# Reading a nanobody interface with a THUMP domain-containing protein

The target is a THUMP domain-containing protein from Candidatus Lokiarchaeota archaeon, possibly a single domain of it, and the binder is a nanobody. All structures and binding outcomes here are computational predictions, and none has been measured in an assay.

Target sequence: MNANRPLYVAKWSGRIKPYLRVESFSVENAIEDVLARISQDDEGSLKIYKVNLISGDRKLVKRILILTELFLTEREEKAIVHQKF

Starting nanobody: DVQLVESGGGLVQPGGSLRLSCAASGDTSRIIVMGWYRQAPGKQRELVATIYFNGYIKYADSVKGRFTISRDNAKNTVYLQMNSLRPEDTAVYYCNARYLSDSDTILQYWGQGTLVTVSS

Modelled complex:
Amino acid sequence: MNANRPLYVAKWSGRIKPYLRVESFSVENAIEDVLARISQDDEGSLKIYKVNLISGDRKLVKRILILTELFLTEREEKAIVHQKF
Amino acid sequence: DVQLVESGGGLVQPGGSLRLSCAASGDTSRIIVMGWYRQAPGKQRELVATIYFNGYIKYADSVKGRFTISRDNAKNTVYLQMNSLRPEDTAVYYCNARYLSDSDTILQYWGQGTLVTVSS
């Protein structure tokens, strides 16, 4: 049991799926596992904590923002306007 | 930025096969997921198959055993081999990629789609 304990806990907060918790042995797998479980149209934030296997303490190690195609387009348009043609 | 170019769509009879390709270009080193979605007239866009950099593959139940997704990392290209095609597989097929930016933001890119028609 303890030898198989995940090193990371990821907590998703989103527009369509309000909450999802994933445990994983790597940051990369945690991200990909969350992406596999949310809708293509969802957007929100993912917080990933590293678990200290001795103390049980959790430290936030990464915060990921997940955006839709529409949100990206707005940011790209704003960046183009700022730079001028 | 990333660009996706699909190819391989067309007209095929029931029971036939097609192979779709999606070539990614641009800043491809940060792509973490690629896959195929489809949208039939009057229906919502739905997952067909996705392939993750960690090796996970996910299929829609309706295509398991008939479709195979694969990836050529050297070419930044994913393929969808579609066998035993049925009229209900008729749809526009879209390539999708998820991109992890330097600022820890995951973005989506879509191709323009390729039409697959399965009709006798």

Numbering runs sequentially along each chain, without an antibody numbering scheme.

The starting nanobody sits against a helix, a strand and nearby loops. Its I32 in CDR1, Y52, N54 and K58 in CDR2, and R98 in CDR3 meet the target's helix, including E32, L35 and A36. Binder D104 and I106 in CDR3 pair backbone to backbone with the target's strand at L65 and L67. Binder Y37, Q108 and W110 gather around the target's loop residue Q40.

Each design is built from, and compared with, the best one so far, called the reference.

## 1. Position 52

The substitution is Y to R at position 52 in CDR2, where the tyrosine lies against the target's E32, L35 and A36. The predicted effect is negative.

The arginine forms salt bridges with target E32 and D33 but leaves L35 and A36, and binder N54 loses part of its hold on E32. Charge pairing apparently cannot replace a ring covering nonpolar helix surface.

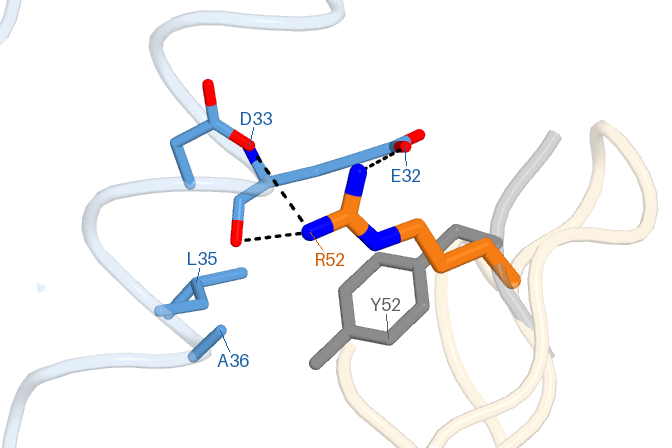
Y to R at position 52 beside target E32, D33, L35 and A36, with the old side chain gray, the new one orange and target residues blue. The close-ups each come from a single predicted structure, whose polar contacts are dashed; the text counts only contacts that most of the models share.

## 2. Positions 53, 98, 106 and 109

This design combines F to D at position 53, R to L at 98, I to W at 106 and Y to R at 109. In the reference, these residues respectively graze the target's E32, touch L35, nestle among L35, I64 and I66, and meet L72.

The result is a large predicted loss, with no reliable binding arrangement. Tryptophan may crowd the site that isoleucine fills, but no substitution can be singled out.

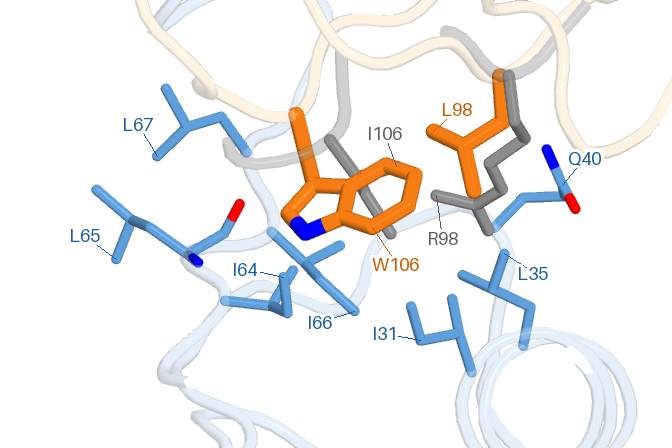
I to W at 106 and R to L at 98, overlaid on the earlier pose near target L35, I64 and I66.

## 3. Positions 96, 100, 105 and 107

CDR3 receives N to L at position 96, L to I at 100, T to I at 105 and L to W at 107. Binder N96 skims target Q40, L100 skims I31 and I64, T105 rests on L65 and L67, and L107 on L67.

The set is predicted to weaken binding greatly. The complex is too uncertain for contacts to explain why.

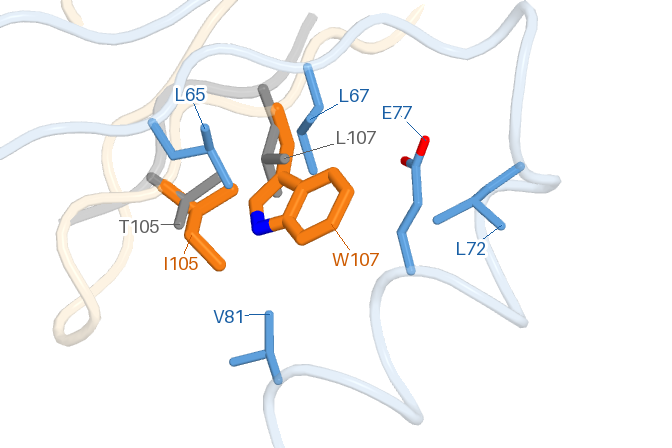
L to W at 107 and T to I at 105, with target L65, L67 and L72.

## 4. Positions 98, 100, 104 and 106

Next come R to Q at position 98, L to I at 100, D to V at 104 and I to F at 106. Binder R98 touches target L35, L100 brushes I31 and I64, and D104 forms a salt bridge with K62 while it and I106 pair with the strand.

This is computed to be highly unfavorable, and no dependable pose emerges. Altering both strand-pairing residues may disturb their fit, though the cause is not isolated.

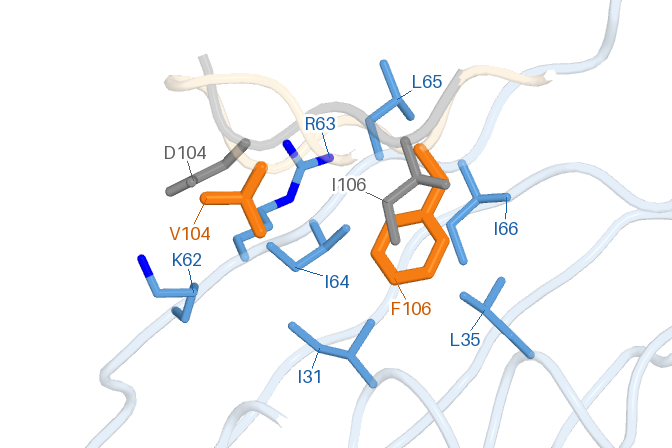
I to F at 106 and D to V at 104, superposed on the earlier pose by target K62, I64 and I66.

## 5. Position 52

The substitution is Y to K at position 52, replacing the ring that covers target E32, L35 and A36. The predicted loss is large, and the nanobody cannot be placed with confidence.

Lysine, like arginine, is flexible and positively charged. Their shared result suggests that a broad, uncharged face matters more here than complementing the helix's acidic residues.

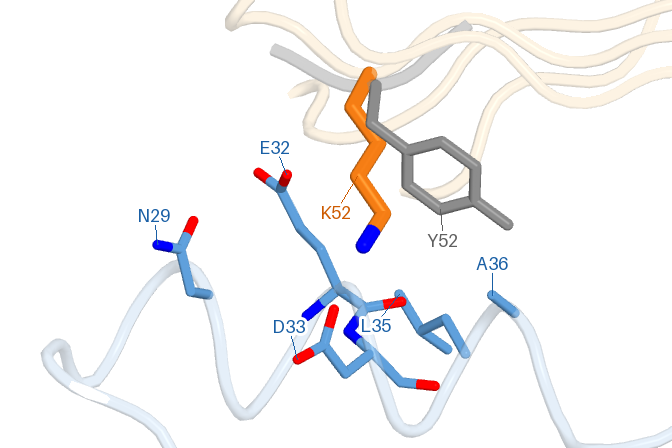
Y to K at position 52, laid onto the earlier pose with target E32, L35 and A36.

## 6. Positions 54, 56, 107 and 108

This design has N to K at position 54, Y to N at 56, L to W at 107 and Q to Y at 108. Binder N54 hydrogen-bonds to target N29 and E32, Y56 grazes D33, L107 touches L67, and Q108 hydrogen-bonds to Q40.

The predicted effect is strongly negative, leaving the pose unresolved. Disturbing polar contacts at both the helix and the loop is one possible cause.

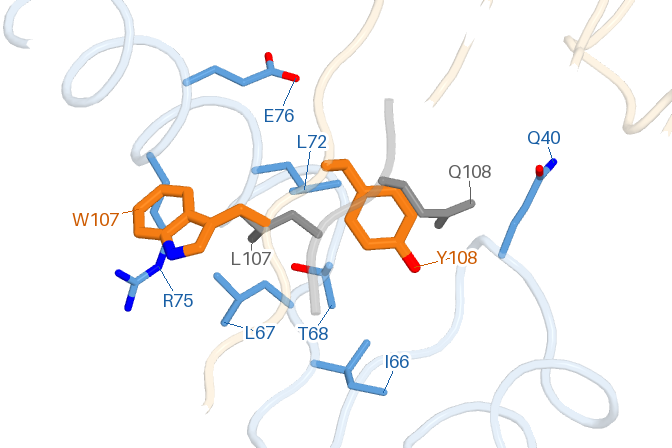
Q to Y at 108 and L to W at 107, near target Q40, L67 and L72.

## 7. Position 104

The substitution is D to Y at position 104. The aspartate pairs its charge with target K62, leans on I64 and bonds to the L65 backbone.

It is predicted to diminish binding sharply, and no trustworthy pose results. Tyrosine removes the charge and adds bulk, and either could be responsible.

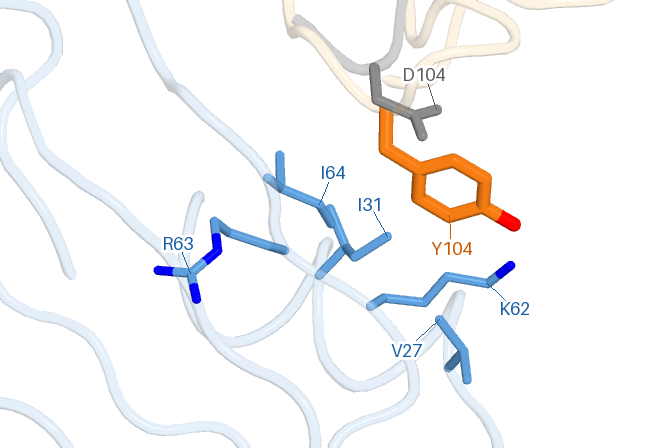
D to Y at position 104, with target I31, K62 and I64.

## 8. Positions 58, 96, 98 and 104

Here the substitutions are K to M at position 58, N to D at 96, R to L at 98 and D to L at 104. The old residues respectively bond to the target's A36 backbone, skim Q40, touch L35 and pair with K62.

A large predicted loss follows, without a credible arrangement. Methionine and leucine cannot make the polar side-chain contacts of binder K58 and D104, which may contribute.

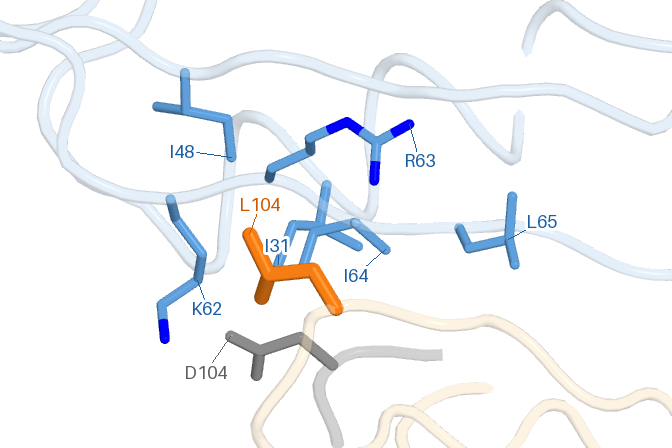
D to L at position 104, overlaid on the earlier pose beside target K62, I64 and L65.

## 9. Position 105

The substitution is T to Y at position 105, where threonine rests on target L65 and L67. Predicted binding is essentially unchanged, so the reference stays.

Tyrosine touches the same leucines, and binder Y52 gains a hydrogen bond to the target's A36 backbone. This face of the strand seems to have room for a ring without rewarding it.

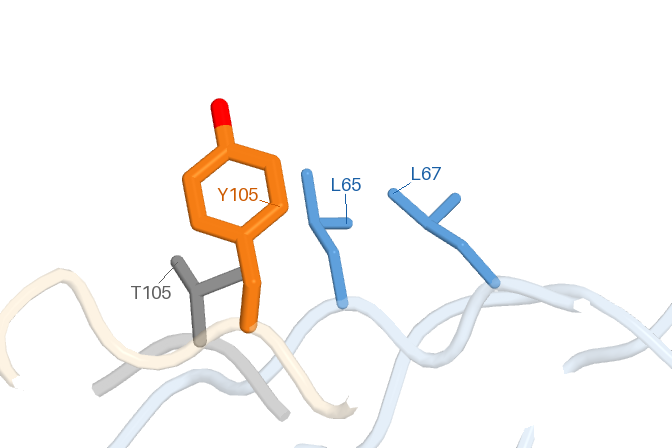
T to Y at position 105, over target L65 and L67.

## 10. Positions 28, 52, 107 and 108

This design joins T to I at position 28, Y to F at 52, L to R at 107 and Q to N at 108. Binder T28 has no consistent target contact, Y52 covers the helix, L107 touches target L67, and Q108 bonds to Q40.

The combination is computed to be unfavorable, and its pose is uncertain. A charge beside target L67 or a shorter reach toward Q40 could be costly, but neither is tested alone.

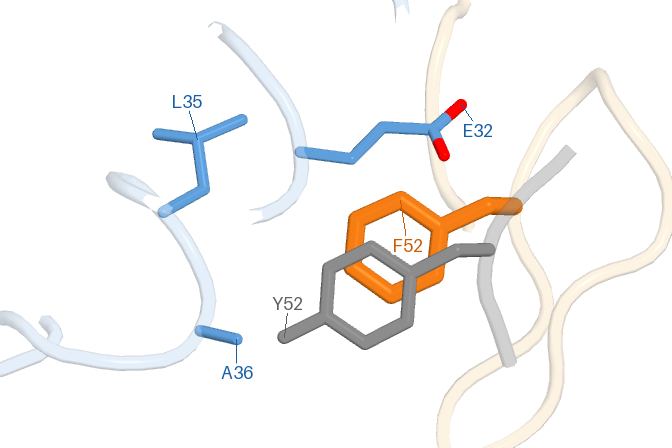
Y to F at position 52, with target E32, L35 and A36.

## 11. Position 54

The substitution is N to F at position 54, whose asparagine hydrogen-bonds to target N29 and E32. The predicted effect is neutral, and the reference is kept.

The pose shifts, and the phenylalanine settles against target E28. The new contact may offset the lost hydrogen bonds.

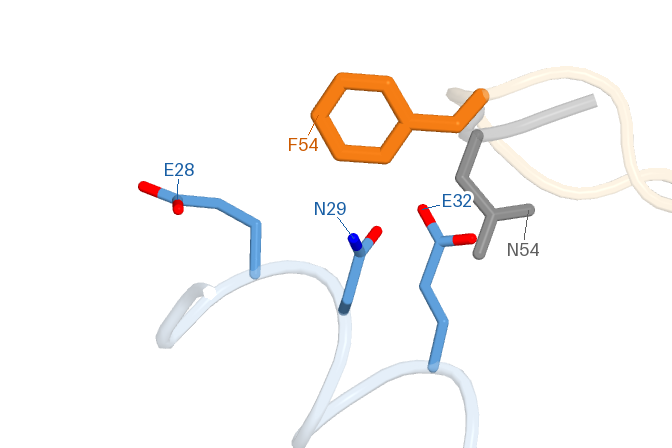
N to F at position 54 near target E28, N29 and E32, with the old binder laid onto the new pose.

## 12. Positions 32, 52, 104 and 105

The substitutions are I to V at position 32, Y to F at 52, D to N at 104 and T to I at 105. Binder I32 and Y52 touch the helix at target L35, D104 pairs with K62, and T105 rests on L65 and L67.

Together they are predicted to strengthen binding, and all four enter the new reference.

Binder V32 only grazes the helix, while F52 keeps the tyrosine's packing. Binder N104 loses the salt bridge but still meets target I64 and the L65 backbone, and I105 offers a fully nonpolar surface to L65 and L67. Better hydrophobic matching is plausible, but the credit belongs to the group.

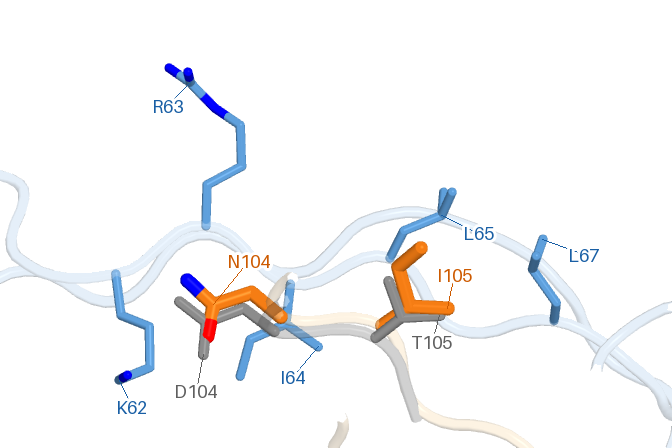
D to N at 104 and T to I at 105, along target K62, I64, L65 and L67.

## 13. Position 98

The substitution is R to Q at position 98, where arginine lies against target L35. This is predicted to weaken binding.

Glutamine hydrogen-bonds to target Q40 but gives up L35. The arginine's long side chain probably supplies packing that the new bond cannot replace.

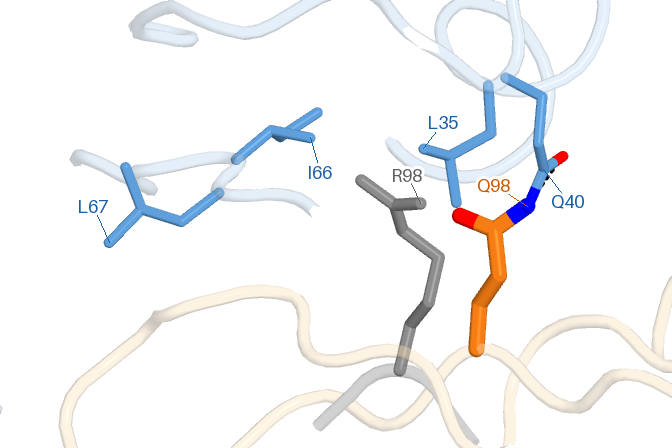
R to Q at position 98, with target L35 and Q40.

## 14. Position 56

The substitution is Y to L at position 56 in CDR2. In the current reference, this tyrosine rests on target A36. Predicted binding holds about level, and the substitution is not kept.

Leucine only brushes A36, suggesting that this contact contributes little.

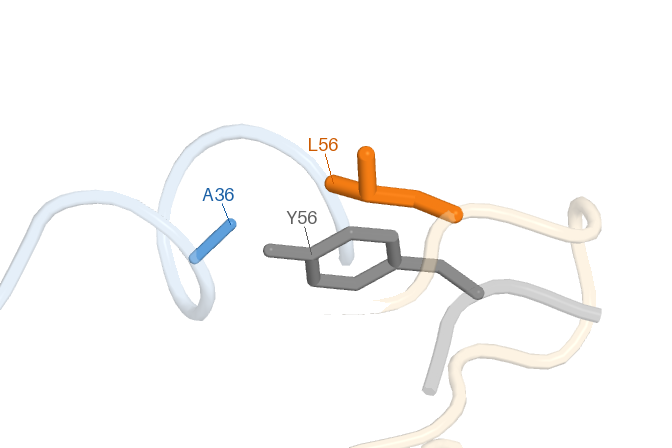
Y to L at position 56, next to target A36.

## 15. Position 104

The substitution is N to Y at position 104, where asparagine touches target I64 and bonds to the L65 backbone. The outcome is a predicted loss.

Tyrosine keeps those contacts and adds packing and a hydrogen bond with target K62, but binder L100 loses touch with I64. The ring's bulk may unsettle the neighboring part of CDR3.

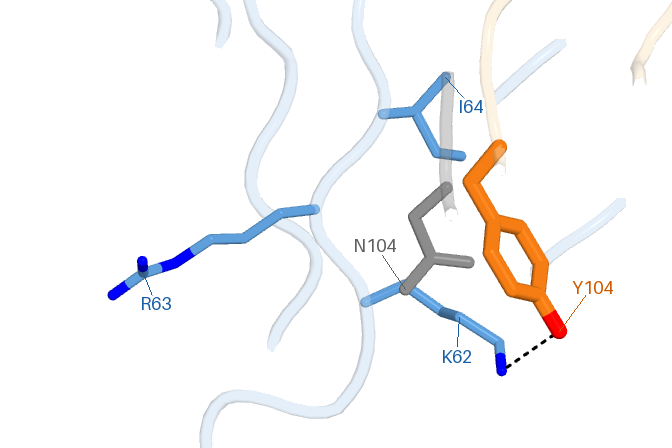
N to Y at position 104, with target K62, R63 and I64.

## 16. Position 104

The substitution is N to K at position 104, again replacing the residue against target I64 and L65. It is computed to be unfavorable.

The backbone bond survives and binder Q108 gains packing with target Q40, but the I64 contact disappears. Lysine also brings positive charge near target K62. Taken with tyrosine, this suggests that the site prefers a compact side chain.

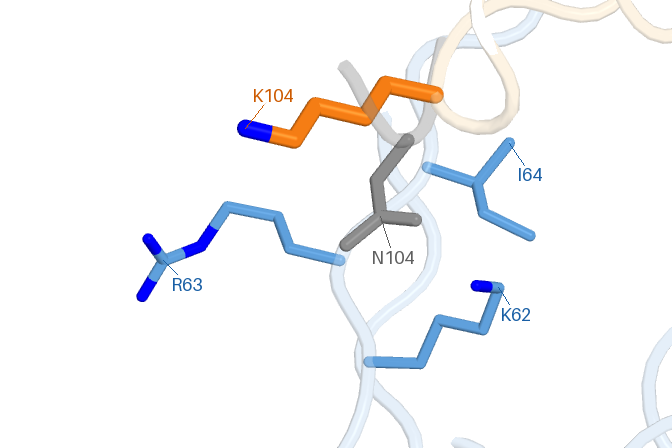
N to K at position 104, with target K62, R63 and I64.

## 17. Position 107

The substitution is L to F at position 107, where the reference's leucine contacts target L72. The predicted effect is positive, and F107 is carried forward.

The ring makes only glancing contact with target L67 and E77, so the contacts do not explain the gain.

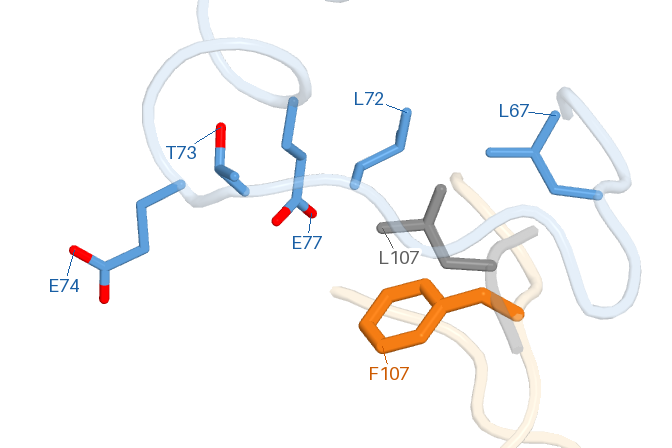
L to F at position 107, among target L67, L72 and E77.

## 18. Position 54

The substitution is N to S at position 54, where asparagine lies against target E32 and hydrogen-bonds to it. This is predicted to boost binding, and S54 joins the reference.

Serine keeps the hydrogen bonding while shedding the packing. A smaller side chain may make these bonds more comfortably, although the neutral result with phenylalanine shows that bulk can be accommodated through a shifted pose.

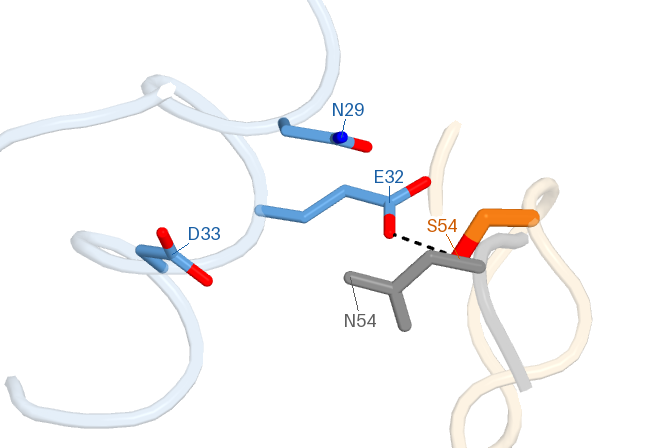
N to S at position 54, with target N29, E32 and D33.

## The resulting design

Design 18 is the best overall, with a large predicted gain over the start and a confidently modelled interface. It carries V32, F52, S54, N104, I105 and F107. In this complex, binder F107 rests on target L67, and N104 hydrogen-bonds to K62.

Final nanobody: DVQLVESGGGLVQPGGSLRLSCAASGDTSRIVVMGWYRQAPGKQRELVATIFFSGYIKYADSVKGRFTISRDNAKNTVYLQMNSLRPEDTAVYYCNARYLSDSNIIFQYWGQGTLVTVSS

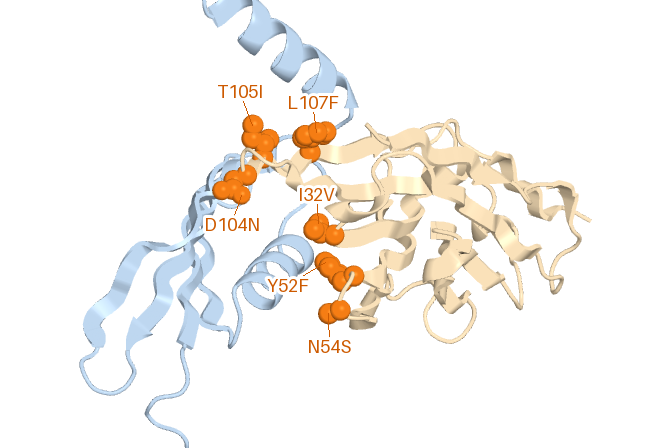
The whole final complex, with the target pale blue, the binder pale orange and side chains that differ from the start as orange spheres.

## What this target wants from a binder

At the target's helix, the predictions favor an aromatic ring at binder position 52 over E32, L35 and A36, a small hydrogen-bonding residue at 54, and arginine at 98 against L35.

Along the target's strand, they favor backbone pairing through binder positions 104 and 106, with a compact polar side chain at 104, phenylalanine at 107, and room for either isoleucine or a ring at 105. Binder I106, K58 and Q108 keep contacts with the strand, A36 and Q40 respectively, though none is tested alone.

The predictions argue against positive charge at binder position 52, tyrosine or lysine at 104, and glutamine at 98. Several of these substitutions add a salt bridge or hydrogen bond while nonpolar packing is lost, and on this target that trade is predicted to weaken binding.